A minibinder against a clostridial DUF4258 domain-containing protein

The starting design is a 91-residue minibinder that lays its second and third helices against a DUF4258 domain-containing protein from Clostridia. All structures and binding outcomes here come from computation, not experiment.

Target sequence, possibly one domain of the protein: MNDFDIKMIKKLILKGQWLLSEHALDKLLERNLRIVDVLTSILNGEILEDYPDDPRGHSCLILGKKDNKYIHTVCGFQNKSLVIITSYIPELPKWIDERTRGGKYHE

Starting binder sequence: MTAEERKEFLDELEEFVRISQADYRRALREGDEESLEEFNRSLEELGVLLVEFVKAVAGEDATEEEERALYRVVAKYYRLKRKYERLRRRQ

Backbone model:
Amino acid sequence: MNDFDIKMIKKLILKGQWLLSEHALDKLLERNLRIVDVLTSILNGEILEDYPDDPRGHSCLILGKKDNKYIHTVCGFQNKSLVIITSYIPELPKWIDERTRGGKYHE
Amino acid sequence: MTAEERKEFLDELEEFVRISQADYRRALREGDEESLEEFNRSLEELGVLLVEFVKAVAGEDATEEEERALYRVVAKYYRLKRKYERLRRRQ
């Protein structure tokens, strides 16, 4: 299913139909990412990759920007709400730049 | 936005958390569709206000205390959304 549309994702956030779990919040703290930066980056972002086979359900990777920093955010949907699963600044070796995956790395 | 205005907005967010918590308790107590809808409405308003705060402070350097307050509000918002979904499934 190709349900992800960046316009709909932004609309869900603006309508208050979004979730950011405690696990995701803890990861933001570890990474020194502010909630403000993550949400702002999604609101000006675009879908970079689609993950239809995610074991936890269909998700996507959003590329956004805040204060000249690129931010990646993985999102899914649950009960008509956007679920922000994780967010990070793309870095080597996994990402050569904000759009291009580096060489293969093991999980 | 001034530091004073940010504090006032964060206080408003905390007030909406308390309103949503009260709506949850009423929905749990009464178990009817009207109280459940009121709980959902207050949660949607809190979600909108959180985004309005984000938009208002974009590009500003919030203090560590302000960041922690925002984290608390978002965490409570998430937990309340989970509670709403659980009540809705019981209906």

Nonpolar side chains on both helices meet a hydrophobic surface that includes target W18, L25, I35, V36 and L39. Around it, the binder forms hydrogen bonds to the backbone of target G16 and W18, and salt bridges with target E22 and R34. Each mutant is built from, and compared with, the best design so far, called the reference.

The first mutation, G47Y, replaces a helix 2 glycine whose backbone hydrogen-bonds to target W18. The mutant is predicted to be a far weaker binder than the reference and is set aside. It cannot be placed reliably on the target, possibly because the helix approaches too closely here to admit an aromatic ring.

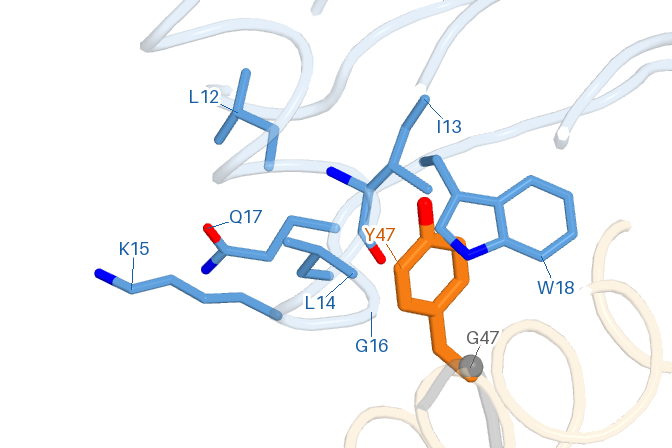
G47Y laid onto the reference pose, with the old residue in gray, the new side chain in orange and target residues L12 to W18 in blue. Each close-up shows one of several predicted models, with close polar atoms joined by dashes; the discussion ignores those that don't recur across predictions.

V74F alters a helix 3 valine that rests against target W18, L20, L25 and I35. Predicted affinity is far lower than that of the reference. The phenylalanine keeps target W18 and I35 and reaches L39, but leaves L20 and L25, while binder G47 loses its hydrogen bond. The ring probably shifts the binder away from a snug fit.

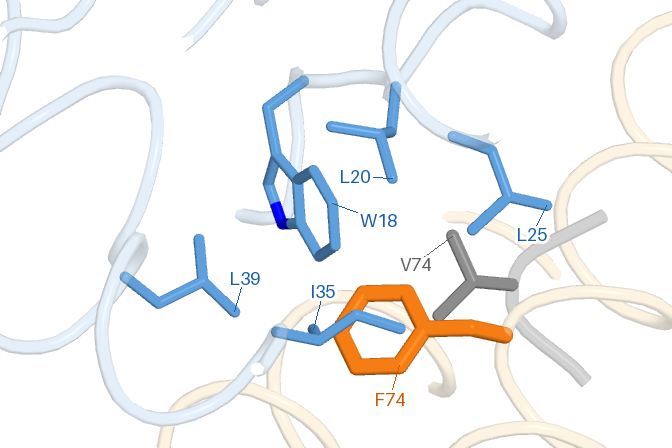
V74F among target W18, L20, L25, I35 and L39.

G59S changes a glycine in the loop between helices 2 and 3 that has no persistent target contact. The mutation is predicted to make the binder more potent, and this mutant becomes the reference. The serine makes no lasting contact either, but binder A62 gains a backbone hydrogen bond to target R34, and binder E67 trades its salt bridge with that arginine for a hydrogen bond to the backbone of target I35. Serine may act indirectly, by restricting the loop's shape.

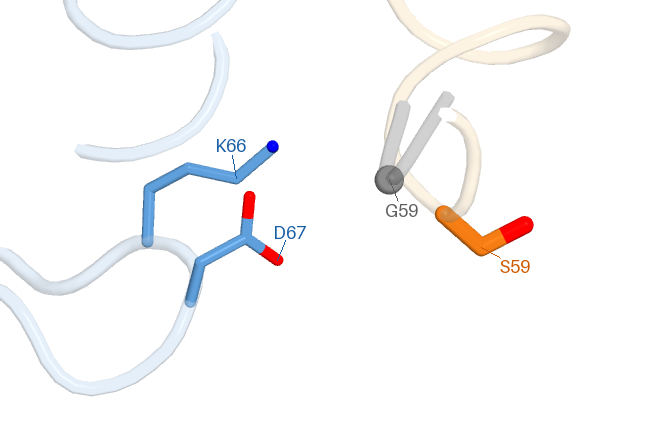
G59S with target K66 and D67.

E67W replaces that helix 3 glutamate, which lies against target R34 and bonds to the I35 backbone. It is best thought of as a large downgrade to predicted binding. No dependable bound arrangement emerges, suggesting that the indole is too bulky for this site.

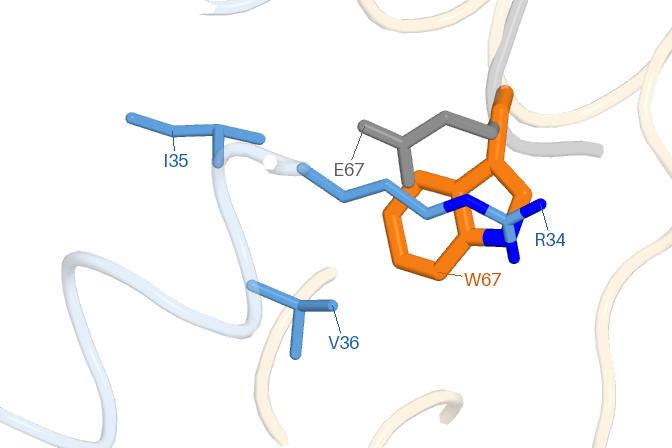
E67W with target R34, I35 and V36.

A58N changes an alanine at the end of helix 2 whose backbone hydrogen-bonds to target K66. The prediction classes it as affinity-reducing. The asparagine touches and hydrogen-bonds to target T40, but binder E44 loses its hydrogen bond to target Q17. A new contact at one end of the helix may thus disturb another farther along.

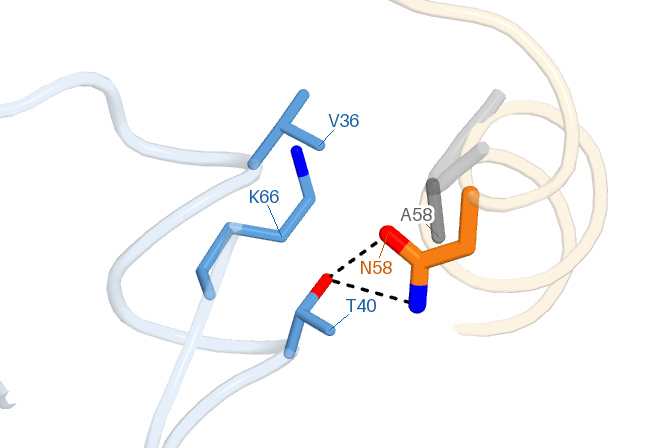
A58N with target V36, T40 and K66.

V54H substitutes a helix 2 valine seated on target V36 and L39. This mutant is expected to bind far more weakly than the reference. Its position on the target is uncertain, but a larger, polar ring plausibly suits these two aliphatic side chains poorly.

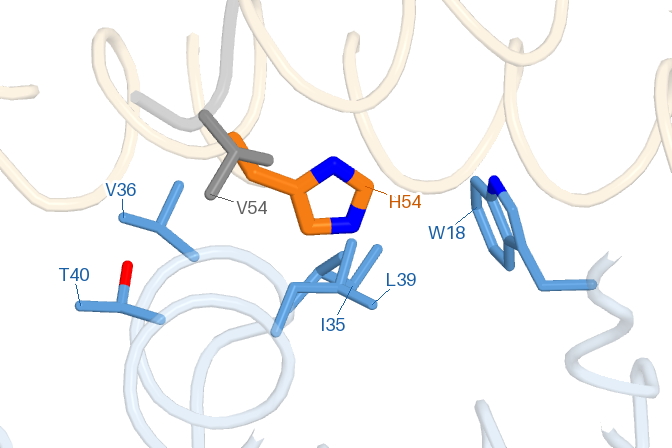
V54H laid onto the reference pose, with target W18, I35, V36, L39 and T40.

Y78K replaces a helix 3 tyrosine that covers target L19, L20 and S21. Computed affinity falls far below that of the reference, and no convincing complex is found. A flexible, charged lysine probably cannot reproduce the broad surface that the ring offers this target loop.

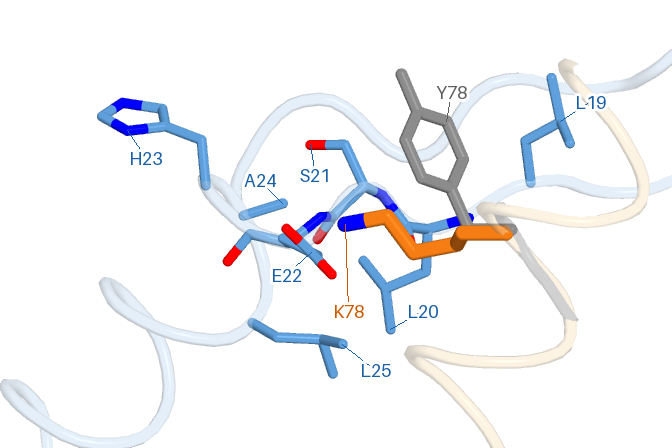
Y78K laid onto the reference pose, with target residues L19 to L25.

L50V shortens a helix 2 leucine that touches target W18. In the prediction it renders the binder more potent, and it is carried forward with G59S. Valine still meets the tryptophan, while binder R79 gains packing against target E22 and binder Y71 loses contact with target I35. A more compact side chain may let the helices settle differently, although the contacts give no clear explanation.

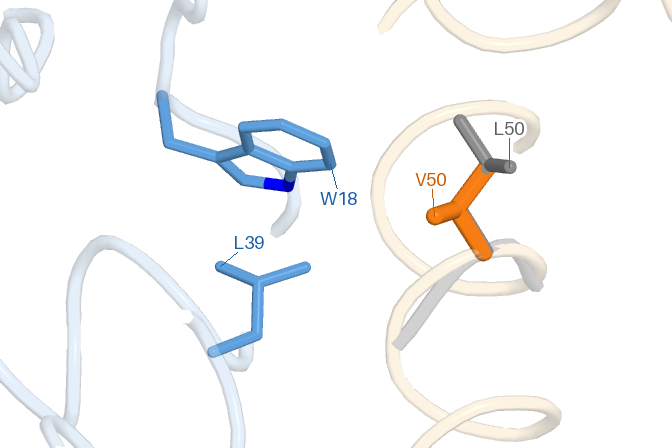
L50V with target W18 and L39.

R79K exchanges a helix 3 arginine that leans on target E22 and forms a salt bridge with it. It can be regarded as neutral for predicted binding, so the reference stands. The lysine only grazes the glutamate, and binder Y71 regains target I35. The salt bridge may be worth little, as is common where water competes for charged groups.

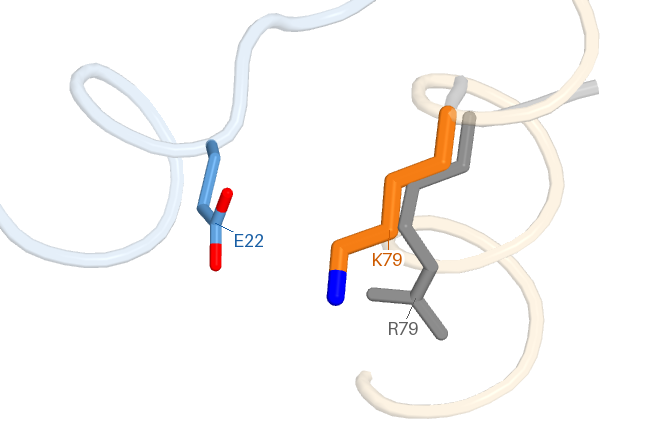
R79K with target E22.

V54L adds one carbon to the binder valine lying on target V36 and L39. The mutant is classed as strongly affinity-reducing in the prediction, with no well-defined placement on the target. Since leucine is also hydrophobic, size or shape is the likely difficulty.

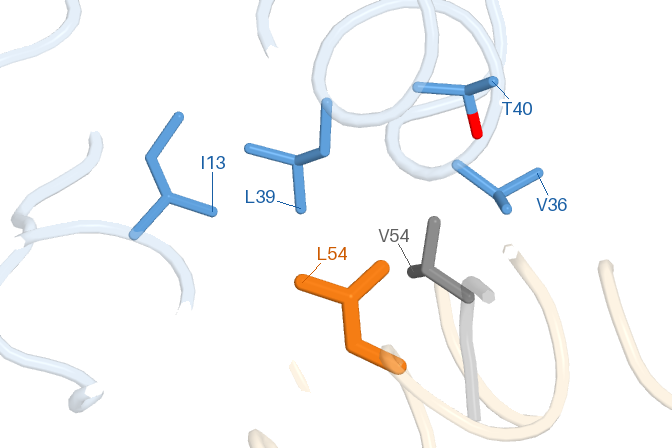
V54L with target I13, V36, L39 and T40.

V74M puts a longer, flexible side chain in place of the valine that now contacts target W18, L25 and I35. The result is a far weaker predicted binder whose bound geometry remains unresolved. Taken with V74F, this suggests a space that accommodates valine but not larger hydrophobic groups.

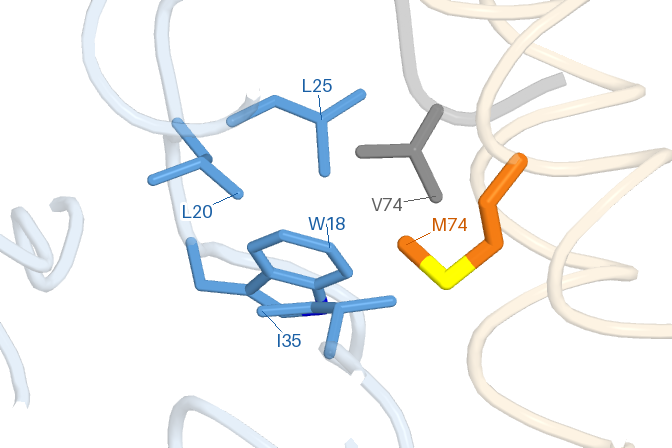
V74M with target W18, L20, L25 and I35.

A75K lengthens a helix 3 alanine that touches target E22. Modelled affinity is similar to that of the reference, and alanine is retained. The lysine lies along target E22 and L25 without forming a salt bridge. Binder Y78 gains packing on that glutamate as binder R79 loses it, so the changes may cancel.

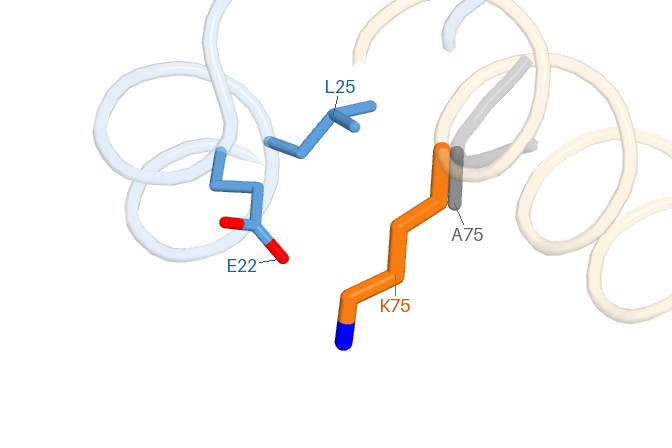
A75K with target E22 and L25.

R79S removes both the length and the charge of the arginine paired with target E22. It is expected to leave the binder about equally potent and is not adopted. Serine has no stable target partner, but binder Y71, Y77 and Y78 pick up contacts with target I35, L19 and E22, respectively. As with lysine, the salt bridge appears dispensable.

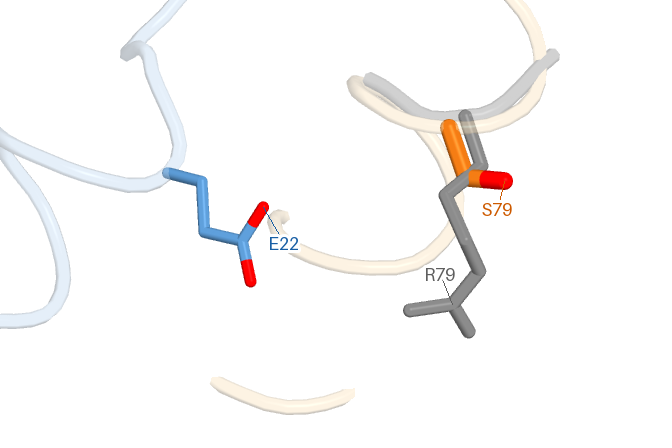
R79S with target E22.

Y71L replaces a helix 3 tyrosine that sits against target L25 and L29 and hydrogen-bonds to D26. This amounts to a downgrade in predicted binding. Of those partners, leucine keeps only L29. The tyrosine probably suits this target helix because it offers a ring to the leucines and a hydroxyl to the aspartate.

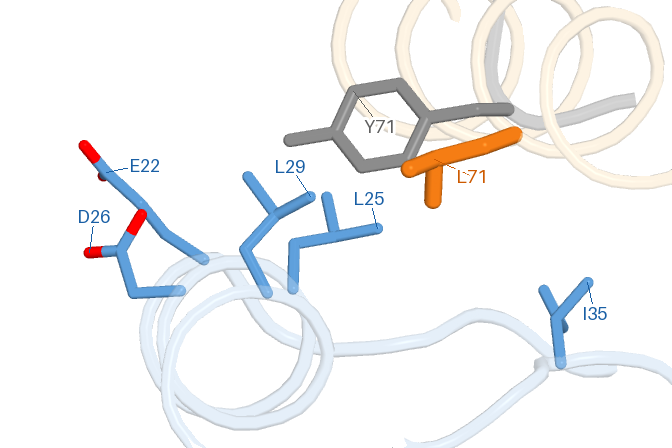
Y71L with target E22, L25, D26, L29 and I35.

Y77R changes a helix 3 tyrosine that rests on target W18 and hydrogen-bonds to the backbone of G16 and W18. The mutation is predicted to be affinity-enhancing and joins G59S and L50V in the reference. Arginine preserves the backbone bonds but gives up the packing, and binder E85 loses contact with target N79. The guanidinium group may be a better donor to backbone carbonyls, though the contacts alone do not explain the gain.

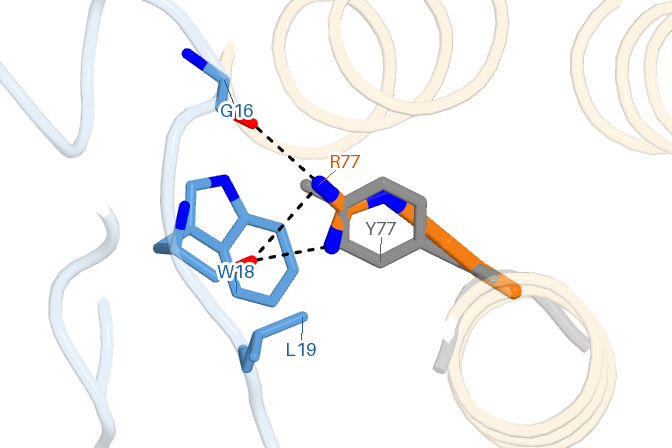
Y77R with target G16, W18 and L19.

E67L places a nonpolar side chain where glutamate touches target R34 and bonds to the I35 backbone. The mutant is computed to be a binder comparable to the reference, which stays unchanged. Leucine keeps the arginine contact without the hydrogen bond, and binder A58 loses its bond to target K66. Compared with E67W, this implies that moderate size matters more here than charge.

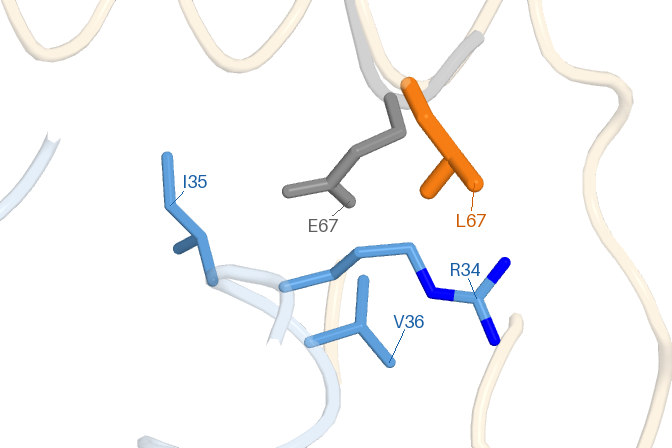
E67L with target R34, I35 and V36.

V54L is now made in the reference carrying Y77R, where the valine still meets target V36 and L39. Predicted affinity is lower, and valine stays. This time the leucine can be placed and keeps both partners, but binder K55, V57 and A58 lose their respective contacts with target L43, V36 and K66. The extra bulk seems to push the end of helix 2 away.

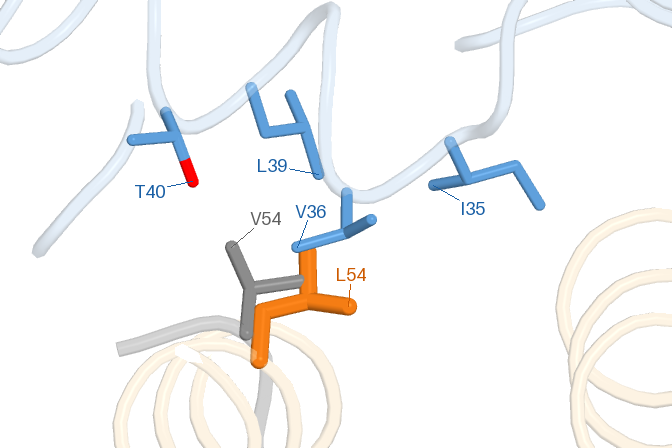
V54L with target I35, V36, L39 and T40.

V50E introduces a charge at the binder valine beside target W18. The prediction leaves the binder about as potent as the reference, and the mutation is not kept. Glutamate still touches the tryptophan, presumably through its methylene groups. Binder R77 gains packing on target W18 and binder E85 a hydrogen bond to target N79, perhaps offsetting lost bonds to target G16 and K66.

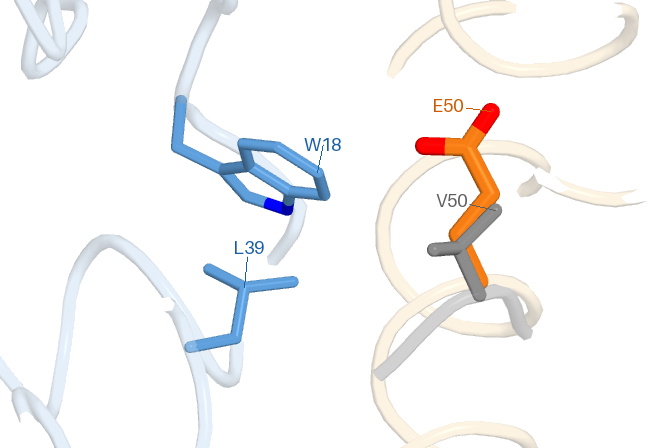
V50E with target W18 and L39.

The best design overall combines G59S, L50V and Y77R. It is predicted to bind far better than the starting design, and its interface is modelled with confidence.

Final binder sequence: MTAEERKEFLDELEEFVRISQADYRRALREGDEESLEEFNRSLEELGVLVVEFVKAVASEDATEEEERALYRVVAKRYRLKRKYERLRRRQ

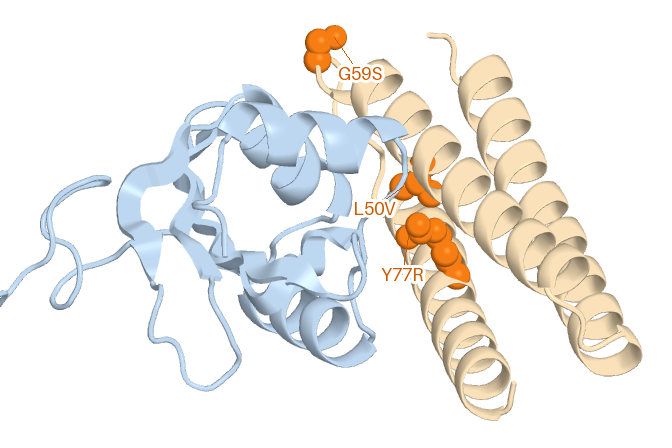
The final complex, with the target in pale blue, the binder in pale orange and the side chains changed by L50V, G59S and Y77R as orange spheres.

For this target, the predictions favor a compact hydrophobic center flanked by aromatic rings and hydrogen-bond donors. Binder positions 54 and 74 do best with valine, the first against target V36 and L39 and the second against W18, L20, L25 and I35. Glycine is preferred to tyrosine at binder position 47, whereas tyrosine is favored at 71 and 78, facing the target helix at L25 and D26 and the loop around S21. Arginine at binder position 77 suits the backbone of target G16 and W18, serine is favored in the binder loop at 59, and binder position 50 prefers valine to leucine while tolerating glutamate.

Charge pairing with target E22 appears optional, and binder position 67 accepts either glutamate or leucine. The predictions argue against added bulk at binder positions 47, 54 and 74, asparagine at 58, tryptophan at 67, and the loss of either ring at 71 or 78.